The target is a cupin type-2 domain-containing protein: MLPKIPPKIIEHANGGKGRIILQPIAGPDILKDKCRVYVKATLEKGCSMGVHQHKGDGEIYYILSGHGLYTDNDTTYEVKPGDAMFCPNGSRHGLENTGEEDLVFMGLIIYDN

The starting nanobody, numbered sequentially along its chain: EVQLVESGGRLVRTGGSLRLSCAASGLTDEYDIISWFRQAPGKEREVVADIRIYGPRTWHADFVKGRFTISRDNAKNTVYLQMNSLKPEDTAVYYCARSDGLPTNDPDHWGQGTQVTVSS

This is the structural model for those sequences.
């Protein structure tokens, strides 16, 4: 069983609104040179992860609970529990909590090497 | 607070070697990333290499692969850039930068820069 890693709170992540709460699932000793990040993320009501470009890696979001608006380069669409999104290397994405409850999702960042 | 101090930039001949140092203090956790960037006159700042402070991950831009090597000595809180086979095109101010690595690898702290000049 992996030990619990303390959450990291980031204000205005990538120019977003409010804060994001990041609970790392595994540290760099396990992720090695394969993945940069594996986290459970929480966006409280009205908070967002700002739109940002991936450089040298790609990211998967998987929605656990709540509702949001996902930005995929030049388009946006609503997301709900069970939805999965992939931002490949060079692309931009962001996520905003548009619901009344916490938006909770998994984030996995894979190096492009 | 994060503090980054570069050193080692100087004038060298084409084909020569040089090692840059970045003394990095105030890093917050195991996800921290230290990068070397460079900016030549009239050009935009570009990433050269990066290293995660913990674990085996390093990365080098294609234009320096085989010539530059990033490394670290955590006991000294120092990141190095070994530069071999230097070309006049490598002339630039070299910056050390820190990213928190979680959620982003975009720099949020910069050193003052150190000048590298490669003469023909």
């Amino acid at each position: 069983m992996l030990p619990k890693i303390p959450p990291k709170i980031i204000e205005h992540a990538n120019g977003g609104k409010g804060r994001i709460i990041l609970q790392p699932i595994a540290g760099p000793d396990i992720l090695k040179d394969k993945c940069r990040v594996y986290v459970k993320a929480t966006l409280e009501k009205g908070c967002s992860m700002g739109v940002h470009q991936h450089k040298g890696d790609g990211e998967i979001y998987y929605i656990l609970s709540g509702h949001g608006l996902y930005t995929d380069n030049d388009t946006t669409y609503e997301v709900k529990p069970g939805d999965a999104m992939f931002c490949p290397n060079g692309s931009r994405h962001g996520l905003e909590n548009t619901g009344e409850e916490d938006l909770v999702f998994m984030g996995l960042i894979i190096y492009d090497n | 607070e994060v503090q980054l101090v570069e050193s080692g930039g100087r004038l060298v001949r084409t084909g020569g070697s040089l090692r840059l140092s970045c003394a990095a203090s105030g890093l917050t956790d195991e996800y921290d990333i230290i990068s070397w960037f460079r900016q030549a006159p009239g050009k935009e700042r570009e990433v050269v290499a990066d290293i995660r402070i913990y674990g085996p991950r390093t990365w080098h831009a294609d234009f320096v692969k085989g010539r530059f090597t990033i490394s670290r000595d955590n006991a000294k809180n120092t990141v190095y850039l070994q530069m071999n086979s230097l070309k006049p095109e490598d002339t630039a101010v070299y910056y050390c930068a820190r990213s928190d690595g979680l959620p982003t690898n975009d720099p949020d702290h910069w050193g003052q820069g150190t000048q590298v000049t490669v003469s023909s």

All structures and binding changes here were predicted by a computational model, and none was measured.

## Step 1: P56Y/G101K/L102Q/P103L

The model said P56Y/G101K/L102Q/P103L greatly weakened the interface. In the parent (the best design so far), CDR3's Leu102 lay against target Leu22 and Val37, and Pro103 against target Ile10, Leu22 and Met49. A polar glutamine probably suited that greasy patch poorly, but the variant had no reliable pose, and the four changes could not be separated.

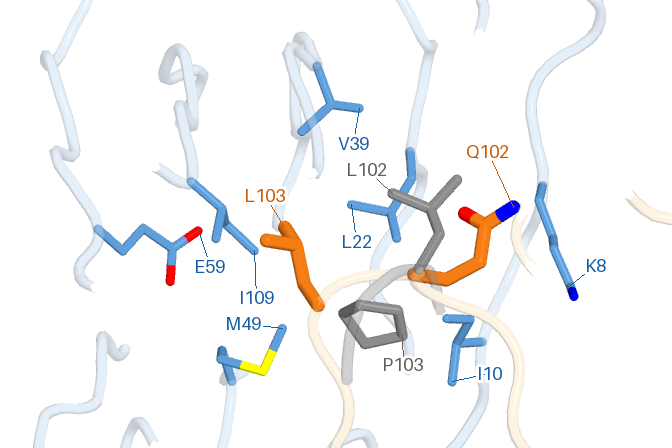
P103L and L102Q near target Ile10, Leu22 and Met49, with old side chains gray, new ones orange and target residues blue. Each close-up shows one of several predicted models, with close polar atoms joined by dashes; only those that persist from model to model count as bonds in the text.

## Step 2: E30F/D106Q

Swapped into the parent, E30F/D106Q severely impaired predicted binding. Binder Glu30 had rested on target Pro28, and binder Asp106 had formed a salt bridge with target Lys55. The changes removed both negative charges and added a bulky ring, but the model could not place the variant well enough to show what mattered.

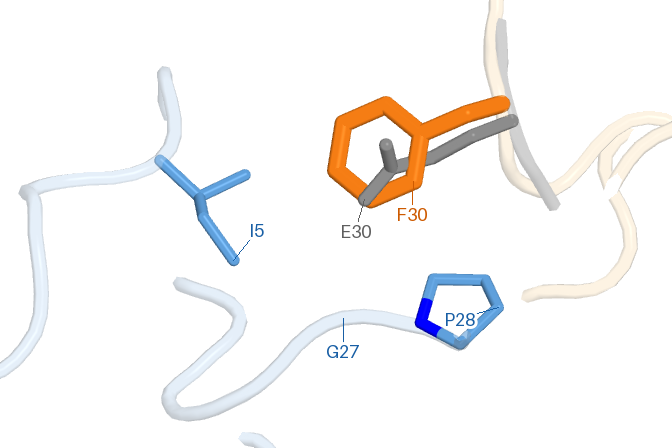
E30F beside target Ile5, Gly27 and Pro28.

## Step 3: Y31H/P56D/G101D/N105Y

Under Y31H/P56D/G101D/N105Y, the modelled interface became weaker. The parent's Tyr31 covered target Pro24, Gly27 and Pro28, while its Gly101 and Asn105 met target Arg36. A smaller, more polar ring at 31 or crowding in CDR3 could have been responsible, though the new contacts were uncertain.

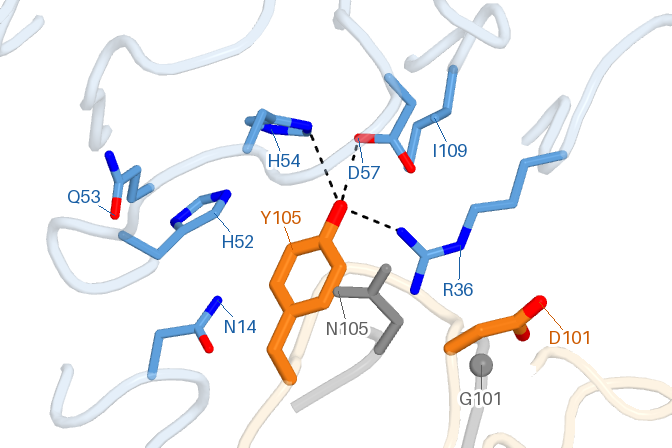
N105Y and G101D near target Asn14, Arg36 and His54.

## Step 4: P56V/G101D/L102G/N105E

For P56V/G101D/L102G/N105E, expected binding was much weaker than the parent's. No dependable pose emerged. Glycine at binder position 102 left no side chain to cover target Leu22 and Val37, and the new acids may have been costly to bury.

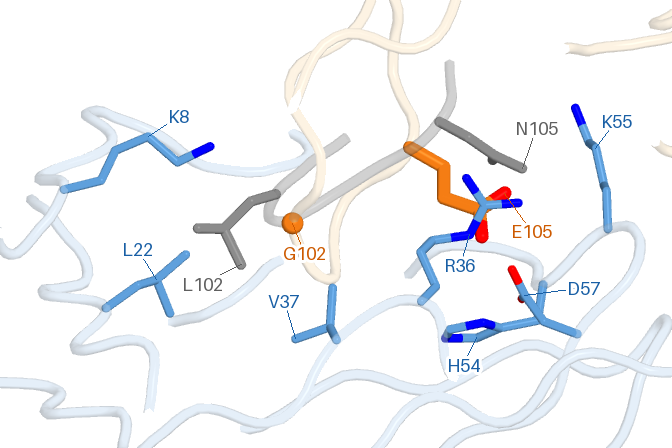
L102G and N105E with target Leu22, Arg36, Val37 and Lys55.

## Step 5: Y31E/T104S

Against the target, Y31E/T104S was predicted to perform far worse than the parent. Binder Thr104 had only grazed target Asn14 and Arg36, so suspicion fell on position 31, where a charged side chain replaced a ring lying against target Pro24 and Pro28. Without a trustworthy pose, that remained an inference.

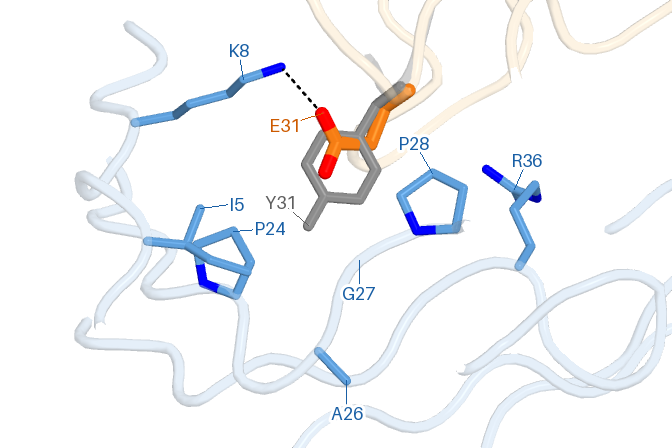
Y31E among target Pro24, Ala26, Gly27 and Pro28.

## Step 6: D29I/Y54I

According to the model, D29I/Y54I weakened the interface. Binder Asp29 had paired with target Lys8, while binder Tyr54 only brushed target Pro28 and Asp29. The variant's placement was unclear, but isoleucine cannot form a salt bridge, which may explain the loss.

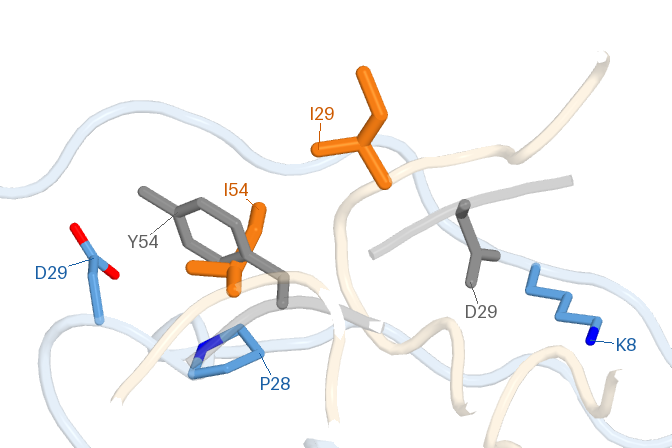
Y54I and D29I with target Lys8, Pro28 and Asp29.

## Step 7: E30L/R52W/Y54N/R57D

Introducing E30L/R52W/Y54N/R57D sharply reduced predicted binding. In CDR2, Arg52 had hydrogen-bonded to the backbone of target Arg36, and Arg57 had reached target Asp33, Tyr111 and Asn113. An aspartate at 57 might have repelled target Asp33, though the model offered no firm pose to check. The starting design remained the parent.

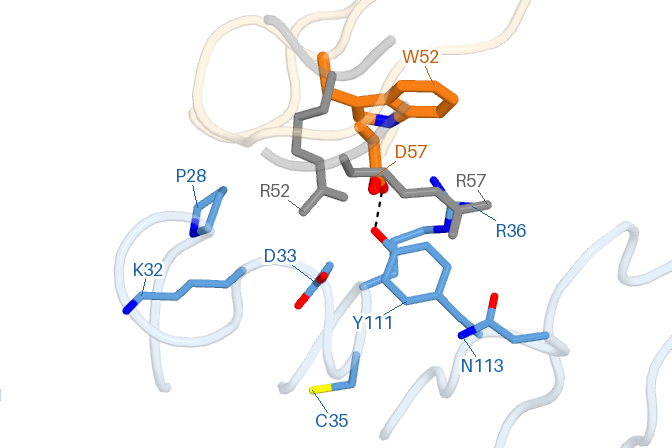
R57D and R52W near target Asp33, Arg36, Tyr111 and Asn113.

## Step 8: G55I/D106N

With G55I/D106N, the computed interface became stronger. Binder Gly55 had made no lasting contact, whereas isoleucine reached target Pro28, Lys32 and Asp33. Binder Asn106 gave up the salt bridge to target Lys55 and lightly touched target Asn14.

Elsewhere, binder Trp59 met target Gly56, and binder Arg57 and Thr104 gained hydrogen bonds to the target's Asp33 backbone and Asn14, respectively. Binder Tyr31 lost its hold on target Pro24 and Ala26. The added contacts plausibly outweighed the losses, although neither change was tested alone. Both were carried forward.

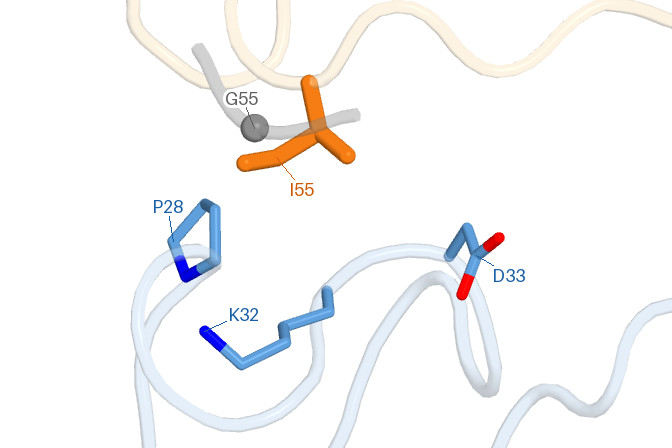
G55I beside target Pro28, Lys32 and Asp33.

## Step 9: Y31V/L102Y

For Y31V/L102Y, binding was expected to fall far below the new parent's. Binder Tyr31 had leaned on target Pro28, and binder Leu102 had nestled among target Lys8, Leu22, Pro24 and Val37. Valine may have been too short for the first site and tyrosine too large for the second, but the model settled on no clear arrangement.

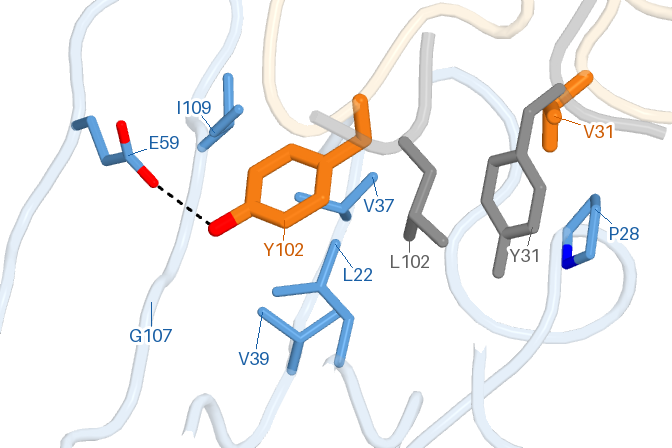
L102Y and Y31V with target Leu22, Pro28, Val37 and Val39.

## Step 10: R52L/Y54A

The R52L/Y54A variant performed worse than the parent in the prediction. Binder Arg52 had hydrogen-bonded to target Tyr111, which leucine hardly reached. Binder Tyr54 had packed against target Pro28 and Asp29 and hydrogen-bonded to the latter, while alanine merely skimmed Pro28. Binder Arg57 also lost its bond to the target's Asp33 backbone. This surface seemed to favor long side chains with polar tips.

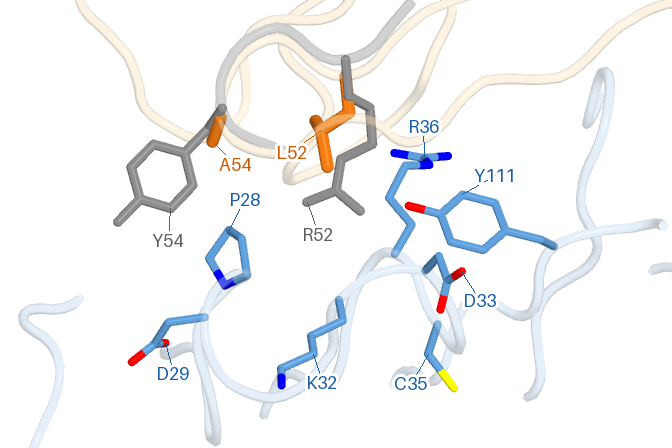
R52L and Y54A near target Pro28, Asp29 and Tyr111.

## Step 11: Y31F/I33V/D100L/T104P

The model said Y31F/I33V/D100L/T104P strengthened the interface. Binder Phe31 kept target Pro28 and regained Pro24, consistent with the way aromatic rings stack on prolines. Binder Pro104 hydrogen-bonded through its backbone to target Asn14 and added packing on target His52, perhaps also stiffening CDR3. Binder Asn106 gained a bond to the backbone of that same Asn14.

In exchange, binder Leu100 kept only a light touch on target Lys8 and Ile10 in place of a salt bridge to Lys8. The binder's Val33 made no steady contact, and its Trp59 left target Gly56. All four changes entered the parent, with their individual contributions unknown.

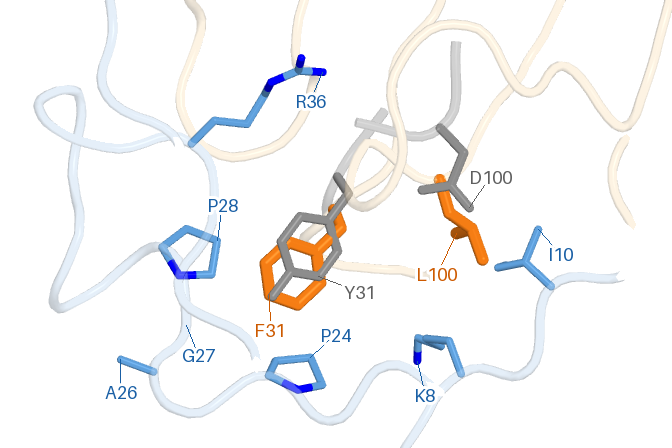
Y31F and D100L with target Lys8, Ile10, Pro24 and Pro28.

## Step 12: L102I/N105D

Placed in the parent, L102I/N105D impaired predicted binding. Binder Ile102 kept target Lys8, Leu22 and Val37 but missed Pro24. Binder Asp105 formed a salt bridge with target Arg36, where asparagine had made only glancing contacts nearby. Meanwhile, binder Tyr54 lost its grip on target Pro28 and Asp29. The new charge pair apparently did not repay those losses.

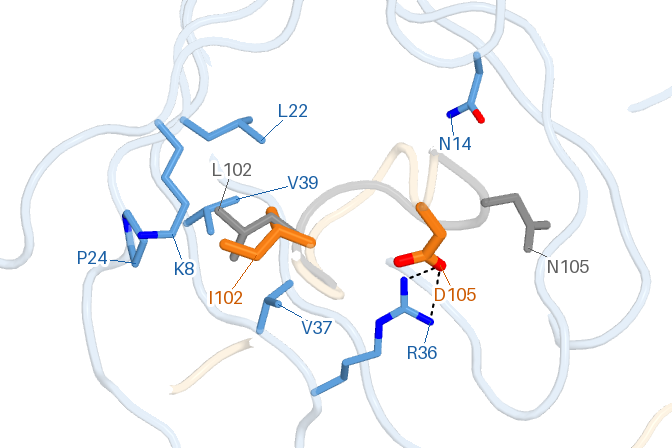
L102I and N105D near target Leu22, Pro24, Arg36 and Val37.

## Step 13: F31R/N106E

Under F31R/N106E, the modelled interface became much weaker. The binder lost both the ring that had covered target Pro24 and Pro28 and the amide that had sat against target Ala13 and Asn14. Unlike asparagine, a glutamate side chain normally cannot donate a hydrogen bond, which may have mattered at Asn14. The pose was too uncertain to assign blame.

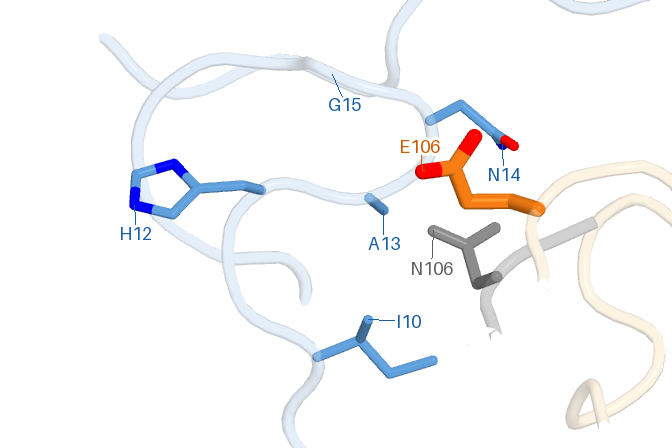
N106E beside target His12, Ala13 and Asn14.

## Step 14: D29Y/G101S

For D29Y/G101S, the expectation was far weaker binding than the parent's. Tyrosine could not preserve binder Asp29's salt bridge with target Lys8. Binder Gly101 had scarcely contacted target Arg36 and Val37, but it may have allowed a loop shape that serine resisted. No convincing pose was available to distinguish these explanations.

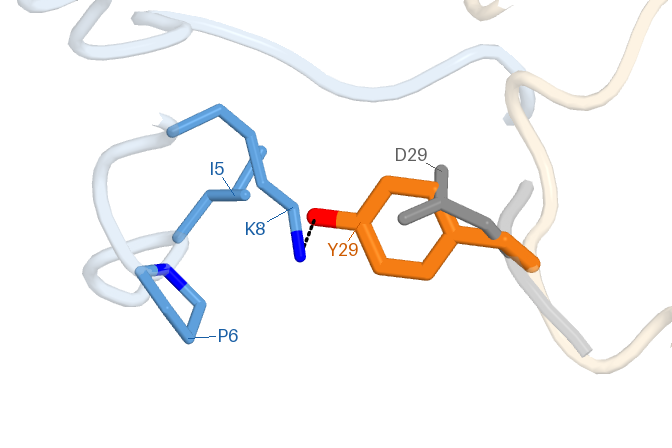
D29Y near target Ile5, Pro6 and Lys8.

## Step 15: P56G/P103V

Against the target, P56G/P103V was predicted to outperform the parent. Binder position 56 made no stable contact before or after. Binder Val103 kept target Ile10 and exchanged Leu22 for Met49. Next door, Pro104 gained target His54 and Ile109, and the backbone of binder Asn105 bonded to target Asn14.

Binder Ile55 loosened from target Pro28 and Lys32, and binder Asn106 lost its bond to the target's Asn14 side chain. Removing the prolines may have let the loops resettle in favor of CDR3 packing. Both changes were kept.

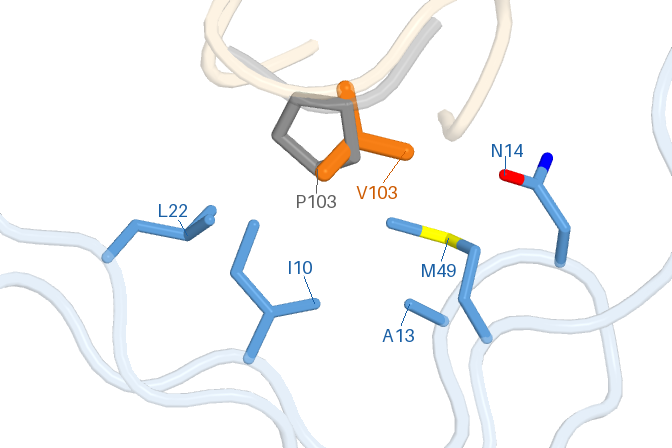
P103V among target Ile10, Leu22 and Met49.

## Step 16: I55T/R57I

In the model, I55T/R57I greatly weakened the interface. Binder Thr55 packed against target Pro28, which isoleucine had only brushed, and binder Ile57 met target Lys32 and Asp33, whereas arginine had rested on Tyr111. The binder's Phe31 gained target Gly27 and its Asp50 paired with target Arg36, but its Tyr54 lost target Pro28 and Asp29. As in step 12, a new salt bridge seemed a poor trade for the contacts given up.

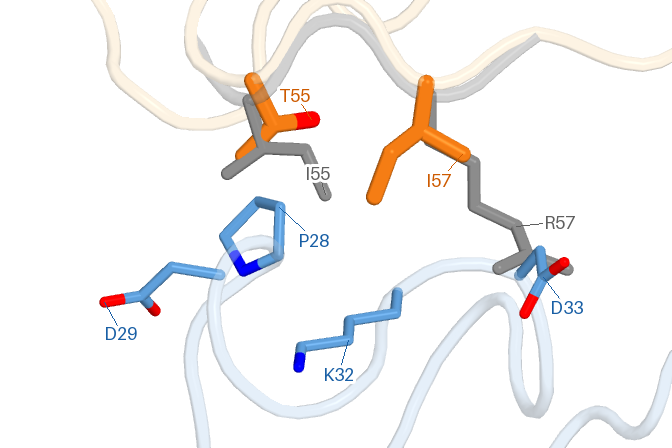
R57I and I55T near target Pro28, Asp29, Lys32 and Asp33, with the old binder laid onto the new pose.

## The resulting design

The best design came from step 15 and carried Y31F/I33V/G55I/P56G/D100L/P103V/T104P/D106N. It was predicted to bind far better than the start, with a confidently modelled interface.

Its sequence: EVQLVESGGRLVRTGGSLRLSCAASGLTDEFDVISWFRQAPGKEREVVADIRIYIGRTWHADFVKGRFTISRDNAKNTVYLQMNSLKPEDTAVYYCARSLGLVPNNPDHWGQGTQVTVSS

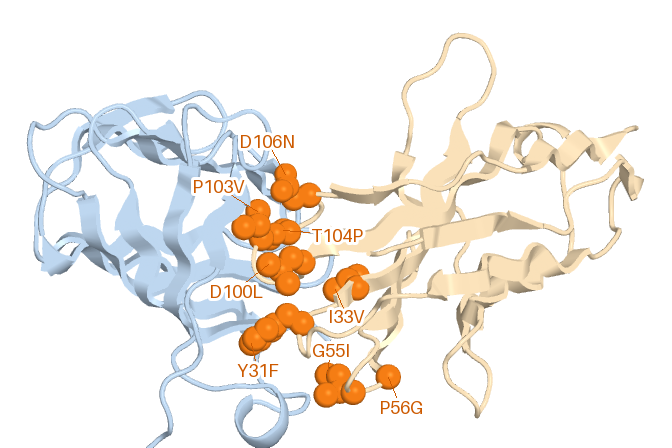
The whole final complex, with the target pale blue, the binder pale orange and side chains that differ from the start as orange spheres.

## What this target wants

The predictions favored a CDR3 with medium-sized hydrophobic side chains: Leu102 against target Lys8, Leu22, Pro24 and Val37, Val103 against target Ile10 and Met49, and Pro104 against target His52, His54 and Ile109. Beside that patch, target Asn14 hydrogen-bonded with the binder's backbone at 104 and 105 and with a neutral Asn106.

In CDR1, they favored an acidic Asp29 for target Lys8 and an aromatic Phe31 for target Pro24 and Pro28. In CDR2, they favored long side chains with polar ends, with Tyr54 on target Pro28 and Asp29, and Arg52 and Arg57 at target Tyr111. The binder's Val47 and Trp59 added packing on target Lys55.

The changes to avoid, by these predictions, were charged or small residues at binder position 31, replacing its Asp29, Gly101 or Leu102, and disturbing its Arg52, Tyr54 or Arg57. Salt bridges alone were a poor guide, since improved designs gave them up at 100 and 106, and poorer ones gained them with target Arg36. Every step combined changes, so these preferences for individual positions remain inferences.